User: The target is Gene 61 protein from a Mycobacterium phage.

Target sequence: MRRVLITGSRVWKDRTTVWDALADELHRSPYGLVVVHGGARGADDIADRWAWGMRQEGFNVTPELHRADWEWHGKKAGVLRNIEMVRAGADVCLAFPLGRSVGTRHCMREAQKAGIPVINFGDKP

Starting antibody Fv: VH: QVQLVQSGAEVKKPGASVKVSCKAFGYTFILYLIHWVRQAPGQGLEWVGWIKPYDGKTNYAQKFQGRVTMTRDTSISTAYMELSRLRSDDTAVYYCARSYIFFLDFFIWGQGTMVTVSS VL: DIQMTQSPSSVSASVGDRVTIACRASESVGNNLNWYQQRPGKAPQLLIYAATDLESGVPSRFSGSGSGTDFTLTINSLQPEDFATYYCQQDGKYPFTFGGGTKLEIK

The predicted pose of the binder on its target:
Amino acid sequence: MRRVLITGSRVWKDRTTVWDALADELHRSPYGLVVVHGGARGADDIADRWAWGMRQEGFNVTPELHRADWEWHGKKAGVLRNIEMVRAGADVCLAFPLGRSVGTRHCMREAQKAGIPVINFGDKP
Amino acid sequence: QVQLVQSGAEVKKPGASVKVSCKAFGYTFILYLIHWVRQAPGQGLEWVGWIKPYDGKTNYAQKFQGRVTMTRDTSISTAYMELSRLRSDDTAVYYCARSYIFFLDFFIWGQGTMVTVSS
Amino acid sequence: DIQMTQSPSSVSASVGDRVTIACRASESVGNNLNWYQQRPGKAPQLLIYAATDLESGVPSRFSGSGSGTDFTLTINSLQPEDFATYYCQQDGKYPFTFGGGTKLEIK
Repeated sequence: MRRVLITGSRVWKDRTTVWDALADELHRSPYGLVVVHGGARGADDIADRWAWGMRQEGFNVTPELHRADWEWHGKKAGVLRNIEMVRAGADVCLAFPLGRSVGTRHCMREAQKAGIPVINFGDKP
Repeated sequence: QVQLVQSGAEVKKPGASVKVSCKAFGYTFILYLIHWVRQAPGQGLEWVGWIKPYDGKTNYAQKFQGRVTMTRDTSISTAYMELSRLRSDDTAVYYCARSYIFFLDFFIWGQGTMVTVSS
Repeated sequence: DIQMTQSPSSVSASVGDRVTIACRASESVGNNLNWYQQRPGKAPQLLIYAATDLESGVPSRFSGSGSGTDFTLTINSLQPEDFATYYCQQDGKYPFTFGGGTKLEIK
């Protein structure tokens, strides 16, 4: 199954950009899709809604949630979660940054270092 | 660019059938729904039904059950709506519209096809 | 079928005015309520989905409110391009149904 890593702004609102990008990835993978995300608001939540919606309609789509452990790791939880997601592996990273989006751009850099192609749908550096 | 392009205007006599096409561009045709919505001259909007291009399943408004047939050809990314036993009150602009399979709002529309039924 | 009742059926207003359009469903549709704008001779365009959510590219002077059976579209500071017909539509239960429309005309 193809693995798609989602990273993006917690204030991302444009569902159409996220959902159409995911549909294109599912088309490239007729055997199914794993949607890997961090469970944040914004882009992650929009991607999760797509994954569950398509799954309920009978498509082979599986959300894979990697929550940050803020209680255990405190301020570092987001960074550690991003590293974990990248280490779990992905075939492509779809990125939805707005403005500075420090956490999103960190995840994009980690994906790049791991050799995962990154497609940026949001603000440029 | 995502768009839906419909076939041209039709003039039909009562009792005939009409088949309207809707060709999709710029997106993965089989992963979305195509709806058909009509609008009689000077009137509001009326949902006719949808087709799921992935497997060809349909859902028709009860008012049209038995007279409407929706089909698609996935090789050319085209949906069709055929309405039979036409009456003068079927005179309308017929629109196709795309929705997500799981979220059924109509944010991408075709340009519309005028179907005129007159003796 | 769920009947969607819009009011008023028409309204005359000036550029800069604030306009509200009401939509009532005959039974609850939760937040499954969309608003469309239709200019003469054109296909409808989605403005608001899920009762309150602004579609991408739609000006912030448009807003939606309500849930259940009672919904409102508000246009703050009308612009010349806003003179059109507006429809509400429910997508909570089949068949999907539209309100009768509200024609917004220049005064």

Every structure and binding effect discussed here is computed, not measured. What does H:L31M + H:Y54V + H:Y100E do? H: and L: mark the heavy and light chains, each numbered sequentially; target residues have no prefix.

Expert: This variant is expected to be a weaker binder. H:Tyr100 hydrogen-bonds to Asp20, whereas glutamate puts a like charge beside it. H:Val54 also loses Phe59, and H:Met31 loses His27. Repulsion and reduced packing may both contribute.

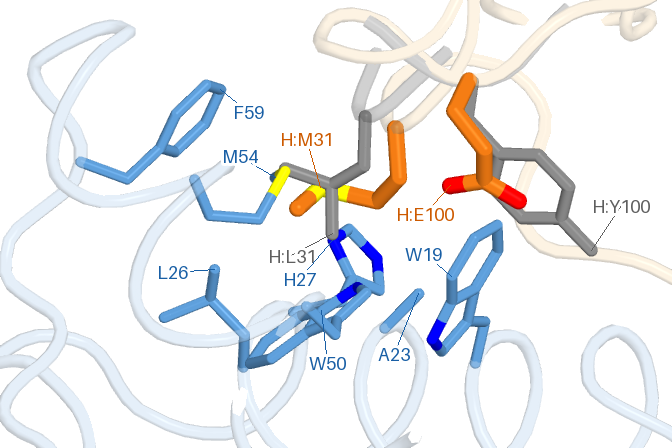
H:L31M and H:Y100E near Trp19, His27 and Phe59, with old side chains gray, new ones orange and target residues blue. The close-ups each come from a single predicted structure, whose polar contacts are dashed; the text goes by what most predictions agree on, which may be fewer bonds.

User: What about H:I101N + L:Y49W + L:S56H?

Expert: A large predicted loss against the start. H:Asn101 gives up isoleucine's contact with Phe59, and L:Trp49 drops the hydrogen bond to Arg15, although L:His56 rests against Asp14. A polar amide probably suits the greasy Phe59 surface poorly.

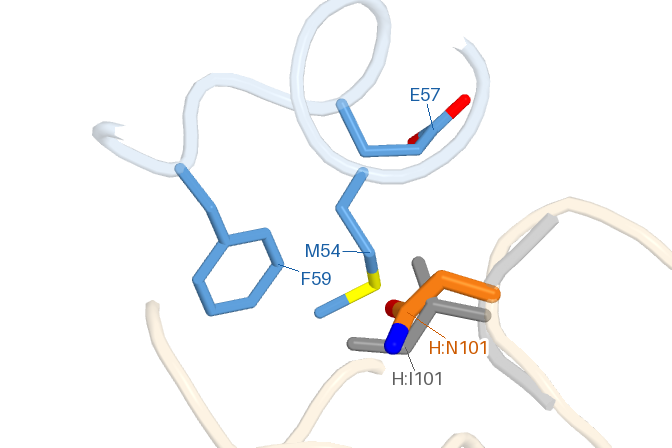
H:I101N beside Met54, Glu57 and Phe59.

User: And H:Y54M + H:Y100V + H:F102T + H:D105Y?

Expert: A much weaker binder is expected. No reliable pose emerges, so the new contacts are unknown. The swaps remove rings that cover Trp19, Trp50 and Phe59, plus a salt bridge to Arg15, plausibly too much support at once.

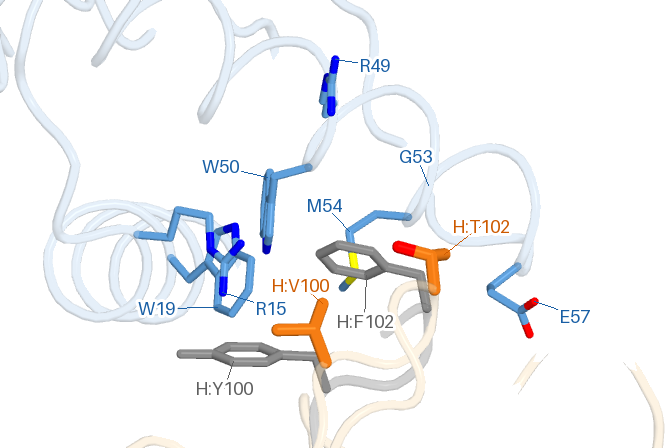
H:F102T and H:Y100V around Trp19, Trp50 and Met54.

User: How does H:Y32K + H:D105E + H:F107Q + L:S56H fare?

Expert: The predicted loss is large. H:Lys32 pairs with Asp20, H:Glu105 keeps the Arg15 salt bridge, and H:Gln107 hydrogen-bonds to Thr16. These polar contacts may not repay the aromatic packing lost at Ala23 and Thr16.

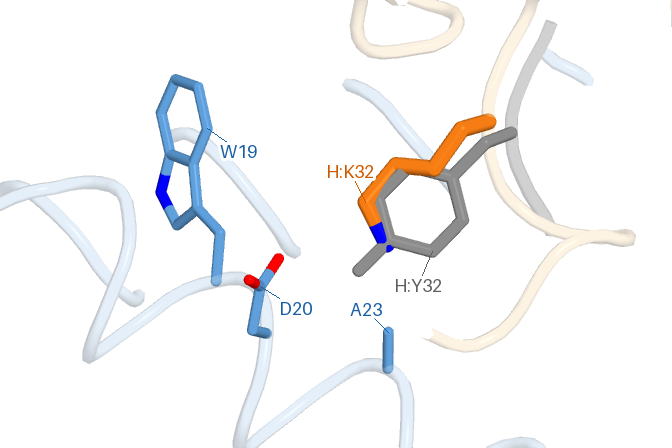
H:Y32K near Trp19, Asp20 and Ala23.

User: What happens with H:I101Y + H:F103I + H:D105Y + L:Y49W?

Expert: A slight predicted loss. Arg15 loses its salt bridges to H:Asp105 and L:Glu55 and its hydrogen bond to L:Tyr49. New packing may partly compensate, as H:Tyr101 reaches Met54 and H:Ile103 reaches Arg49.

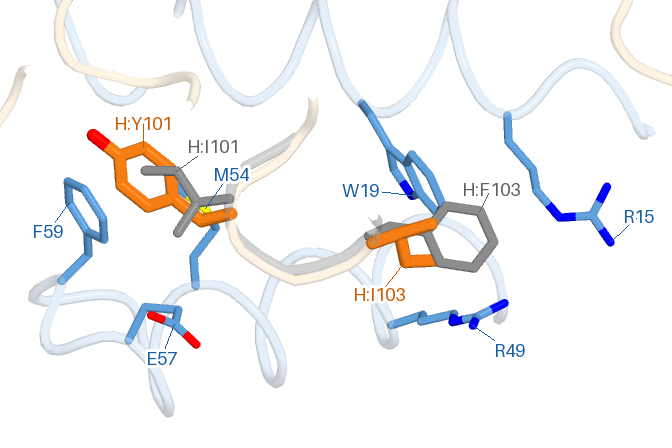
H:I101Y and H:F103I among Trp19, Arg49, Met54 and Phe59.

User: And H:I30T + H:F103M + L:D53T?

Expert: This is expected to be a slightly stronger binder, and it replaces the start as the best design so far. H:Met103 keeps phenylalanine's contact with Trp19 but leaves Arg15. The other positions make no lasting target contact, so the contacts don't explain the gain.

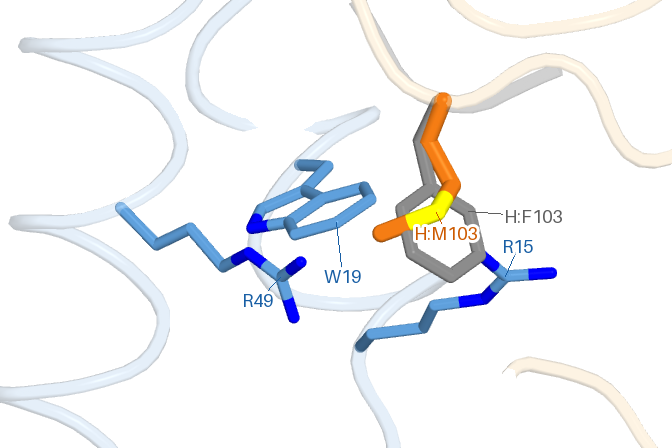
H:F103M beside Arg15, Trp19 and Arg49.

User: From there, what does H:T28H + H:Y100V + H:I101W do?

Expert: It brings a large predicted loss. H:His28 adds a hydrogen bond to Asp24 and H:Trp101 reaches Met54, but H:Val100 loses the Asp20 bond while still touching Trp19. Valine may be a poor substitute for the ring, though the other swaps could contribute.

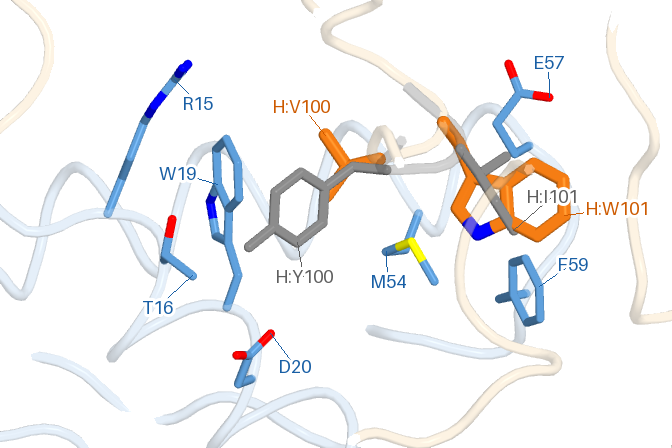
H:I101W and H:Y100V with Trp19, Asp20, Met54 and Phe59.

User: What about H:Y100F + H:M103F?

Expert: Predicted binding is about the same, so neither swap is kept. Both phenylalanines lie against Trp19, and H:Phe100 trades the Asp20 hydrogen bond for contact with Thr16. This suggests that tyrosine's ring matters more than its hydroxyl.

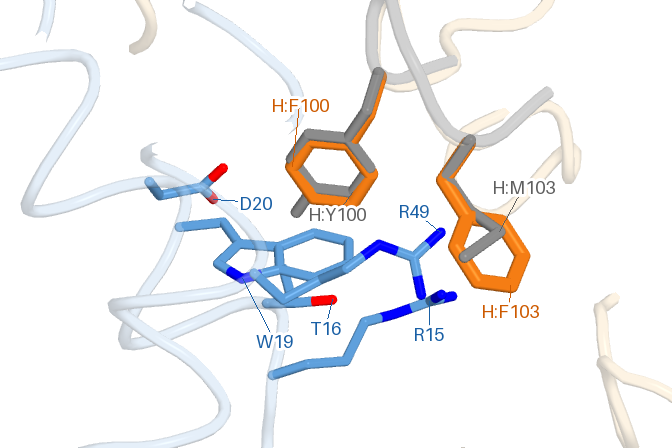
H:Y100F and H:M103F near Thr16, Trp19 and Asp20.

User: And H:T30I + H:K57N + H:I101L + H:M103I?

Expert: Little change is predicted, and the variant is set aside. H:Leu101 holds Glu57 and Phe59 and adds Met54, while H:Ile103 stays on Trp19. The other two sit outside the interface. Both contact positions seem to accept similar hydrophobic side chains.

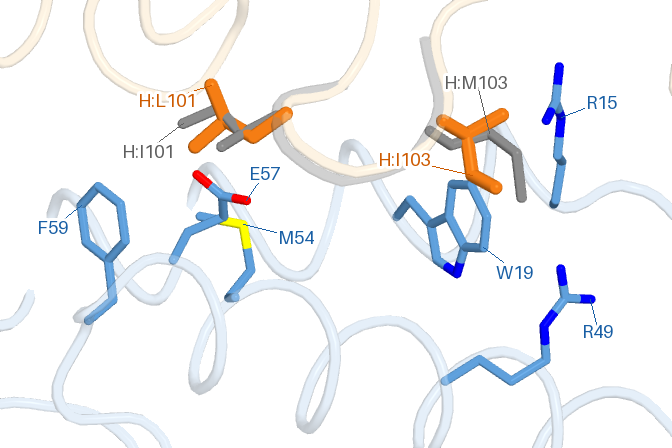
H:I101L and H:M103I among Trp19, Met54 and Phe59.

User: How does H:Y32K + H:R98H + H:F102I compare?

Expert: It is expected to be a much weaker binder. H:His98 loses arginine's salt bridge to Asp20, while H:Lys32 forms one but leaves Ala23. H:Ile102 touches the same residues as phenylalanine. The relocated charge or the smaller side chain may fit less well.

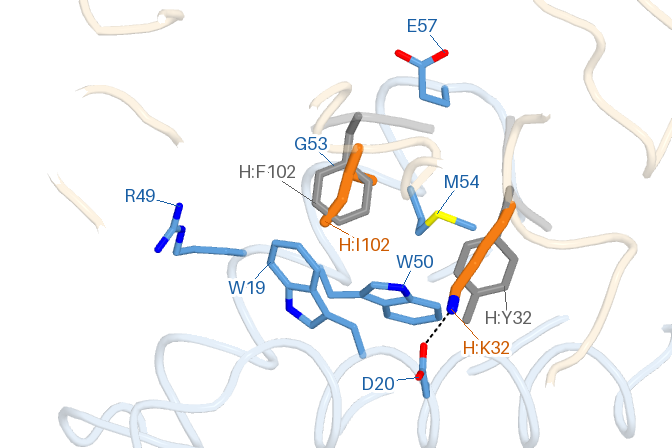
H:F102I and H:Y32K with Trp19, Asp20 and Trp50.

User: What comes of H:L31T + H:D105E + L:Y49E?

Expert: A large predicted loss. H:Thr31 gains Met54 but loses Ala23 and His27. Arg15 pairs with L:Glu49 in place of H:Asp105 and L:Glu55. Disturbing both the leucine's packing and this charge network probably outweighs the new salt bridge.

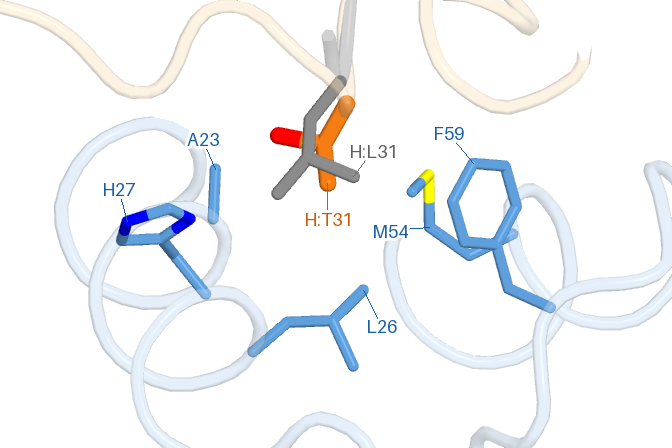
H:L31T near Ala23, Leu26, His27 and Phe59.

User: And H:I101K + H:M103I?

Expert: Expect a far weaker binder, with no dependable pose predicted. Since H:Ile103 is tolerated in an earlier variant, lysine is the likelier cause. It brings a charge to where isoleucine meets Phe59, and nearby Glu57 apparently cannot compensate.

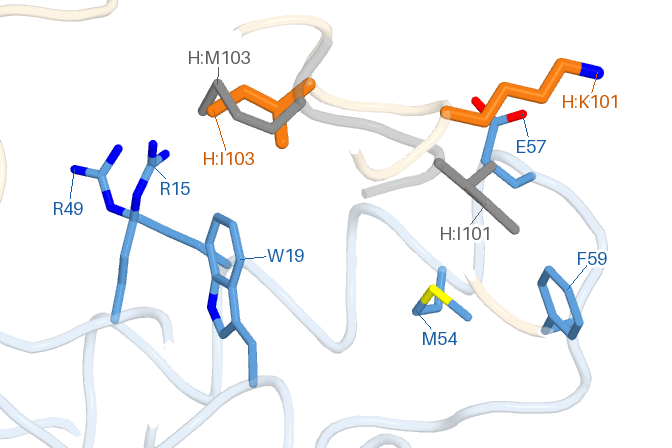
H:I101K and H:M103I with Trp19, Glu57 and Phe59.

User: What about H:R98H + H:I101N + H:M103Q + L:Y49D?

Expert: The predicted loss is again large, and the antibody's placement is uncertain. Polar side chains replace those lying against Phe59, Trp19 and Arg15, and Asp20's arginine partner is gone. Any of these could matter.

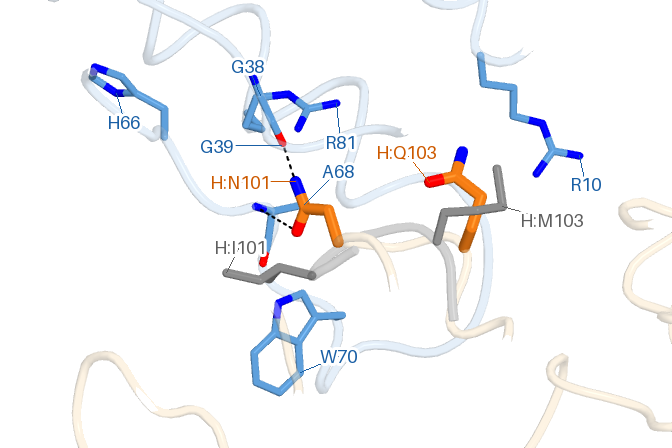
H:I101N and H:M103Q near His66, Trp70 and Arg81, with the old binder laid onto the new pose.

User: How about H:K52R + H:M103F + H:F107D?

Expert: Expected binding is essentially unchanged, so the best design so far stands. H:Phe103 adds Arg15 and Arg49 to its Trp19 contact, with no evident net benefit. Heavy positions 52 and 107 only graze the target before and after, which may explain their tolerance.

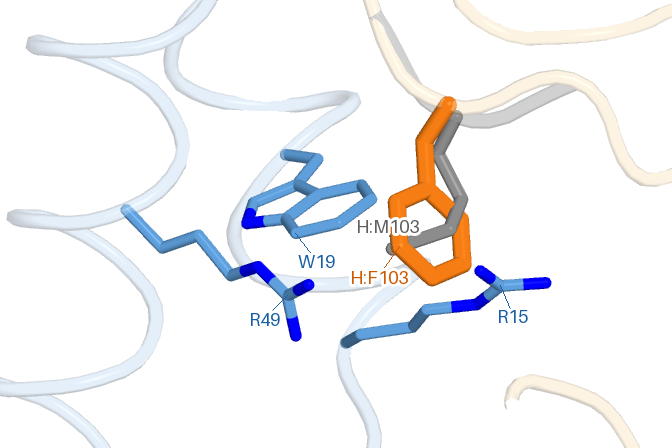
H:M103F beside Arg15, Trp19 and Arg49.

User: And H:T28D + H:Y32R + L:Y49E?

Expert: This variant shows a large predicted loss and has no trustworthy pose. Charges replace neutral residues that touch His27, Ala23 and Arg15. Burying them may be costly, but no swap can be singled out.

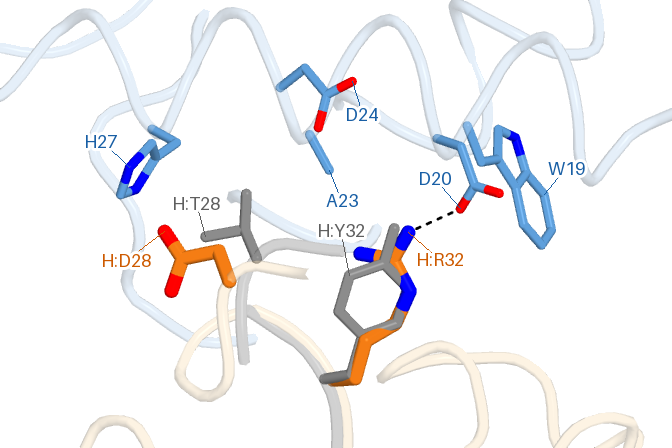
H:Y32R and H:T28D near Asp20, Ala23, Asp24 and His27.

User: What does H:K52L + H:F107N + L:K93G + L:F96L do?

Expert: It gives a predicted gain and becomes the best design so far. H:Leu52 drops a faint contact with Glu57, H:Asn107 brushes Arg15 instead of Thr16, and neither light-chain position engages the target. Elsewhere, H:Ile101 reaches Met54, and H:Tyr100 meets Arg15 and moves its hydrogen bond from Asp20 to Thr16. The benefit may be indirect, through how that loop settles.

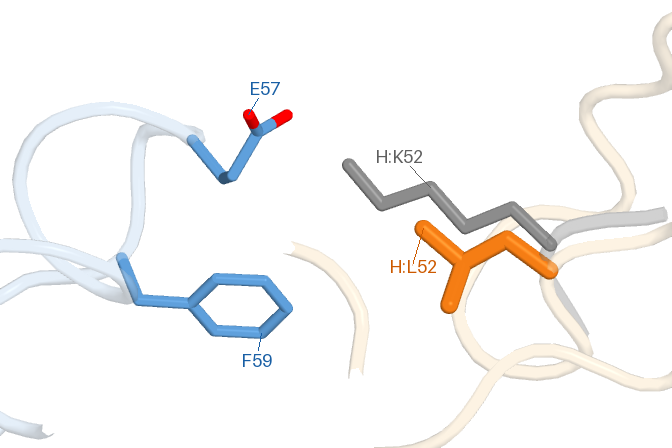
H:K52L near Glu57 and Phe59.

User: Building on that, what about H:Y32S + L:N32K?

Expert: A slightly stronger binder is expected, and both swaps are kept. H:Ser32 gives up Asp20 and Ala23, but H:Tyr100 bonds to Asp20 again and H:Thr28 takes over Ala23. L:Lys32 makes no stable contact. Neighbors seem able to cover for the tyrosine, though either swap could supply the gain.

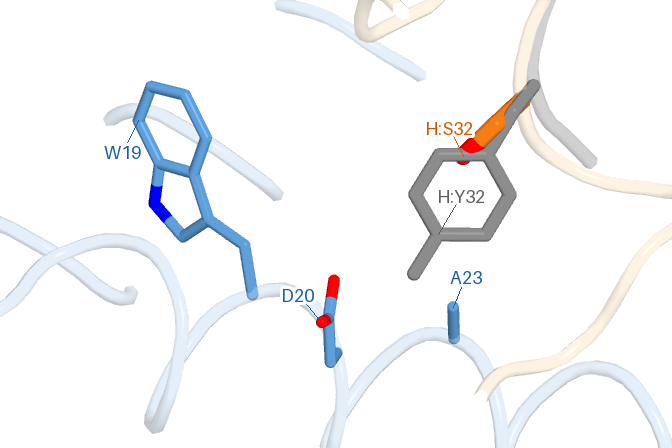
H:Y32S near Trp19, Asp20 and Ala23.

User: Which design is best overall?

Expert: That variant, which is expected to be a much stronger binder than the start. It carries H:I30T + H:Y32S + H:K52L + H:F103M + H:F107N + L:N32K + L:D53T + L:K93G + L:F96L.

Its sequence: VH: QVQLVQSGAEVKKPGASVKVSCKAFGYTFTLSLIHWVRQAPGQGLEWVGWILPYDGKTNYAQKFQGRVTMTRDTSISTAYMELSRLRSDDTAVYYCARSYIFMLDFNIWGQGTMVTVSS VL: DIQMTQSPSSVSASVGDRVTIACRASESVGNKLNWYQQRPGKAPQLLIYAATTLESGVPSRFSGSGSGTDFTLTINSLQPEDFATYYCQQDGGYPLTFGGGTKLEIK

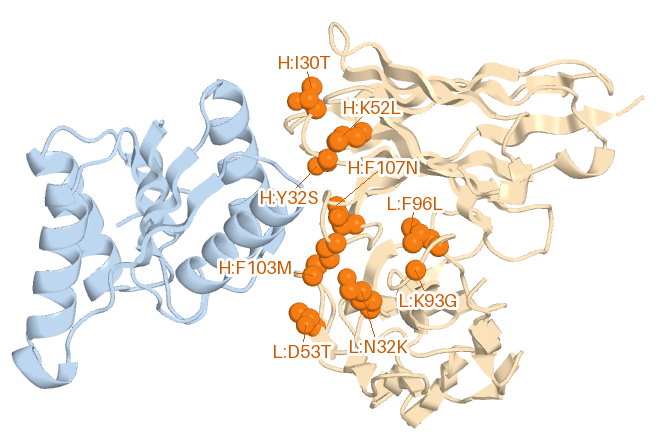
The whole final complex, with the target pale blue, the binder pale orange and side chains that differ from the start as orange spheres.

User: What does this target want from a binder?

Expert: The predictions favor hydrophobic cover for its helices, mainly from the third heavy-chain loop. That means an aromatic ring at H:100 against Trp19, isoleucine or leucine at H:101 against Met54 and Phe59, and H:Phe102 among Trp19, Trp50, Gly53 and Met54. H:103 accepts methionine, isoleucine or phenylalanine, while H:Leu31 and H:Tyr54 add cover around Phe59.

They also favor keeping H:Arg98 paired with Asp20, and H:Asp105 and L:Glu55 with Arg15, beside L:Tyr49. H:32 can be small, and the peripheral H:52 and H:107 tolerate varied chemistry.

The swaps come in groups, so individual preferences are inferences. Still, the predictions argue against polar or charged residues at H:101, losing the rings at H:100 or H:102, positive charge at H:32 and acids at L:49, even where a new salt bridge forms.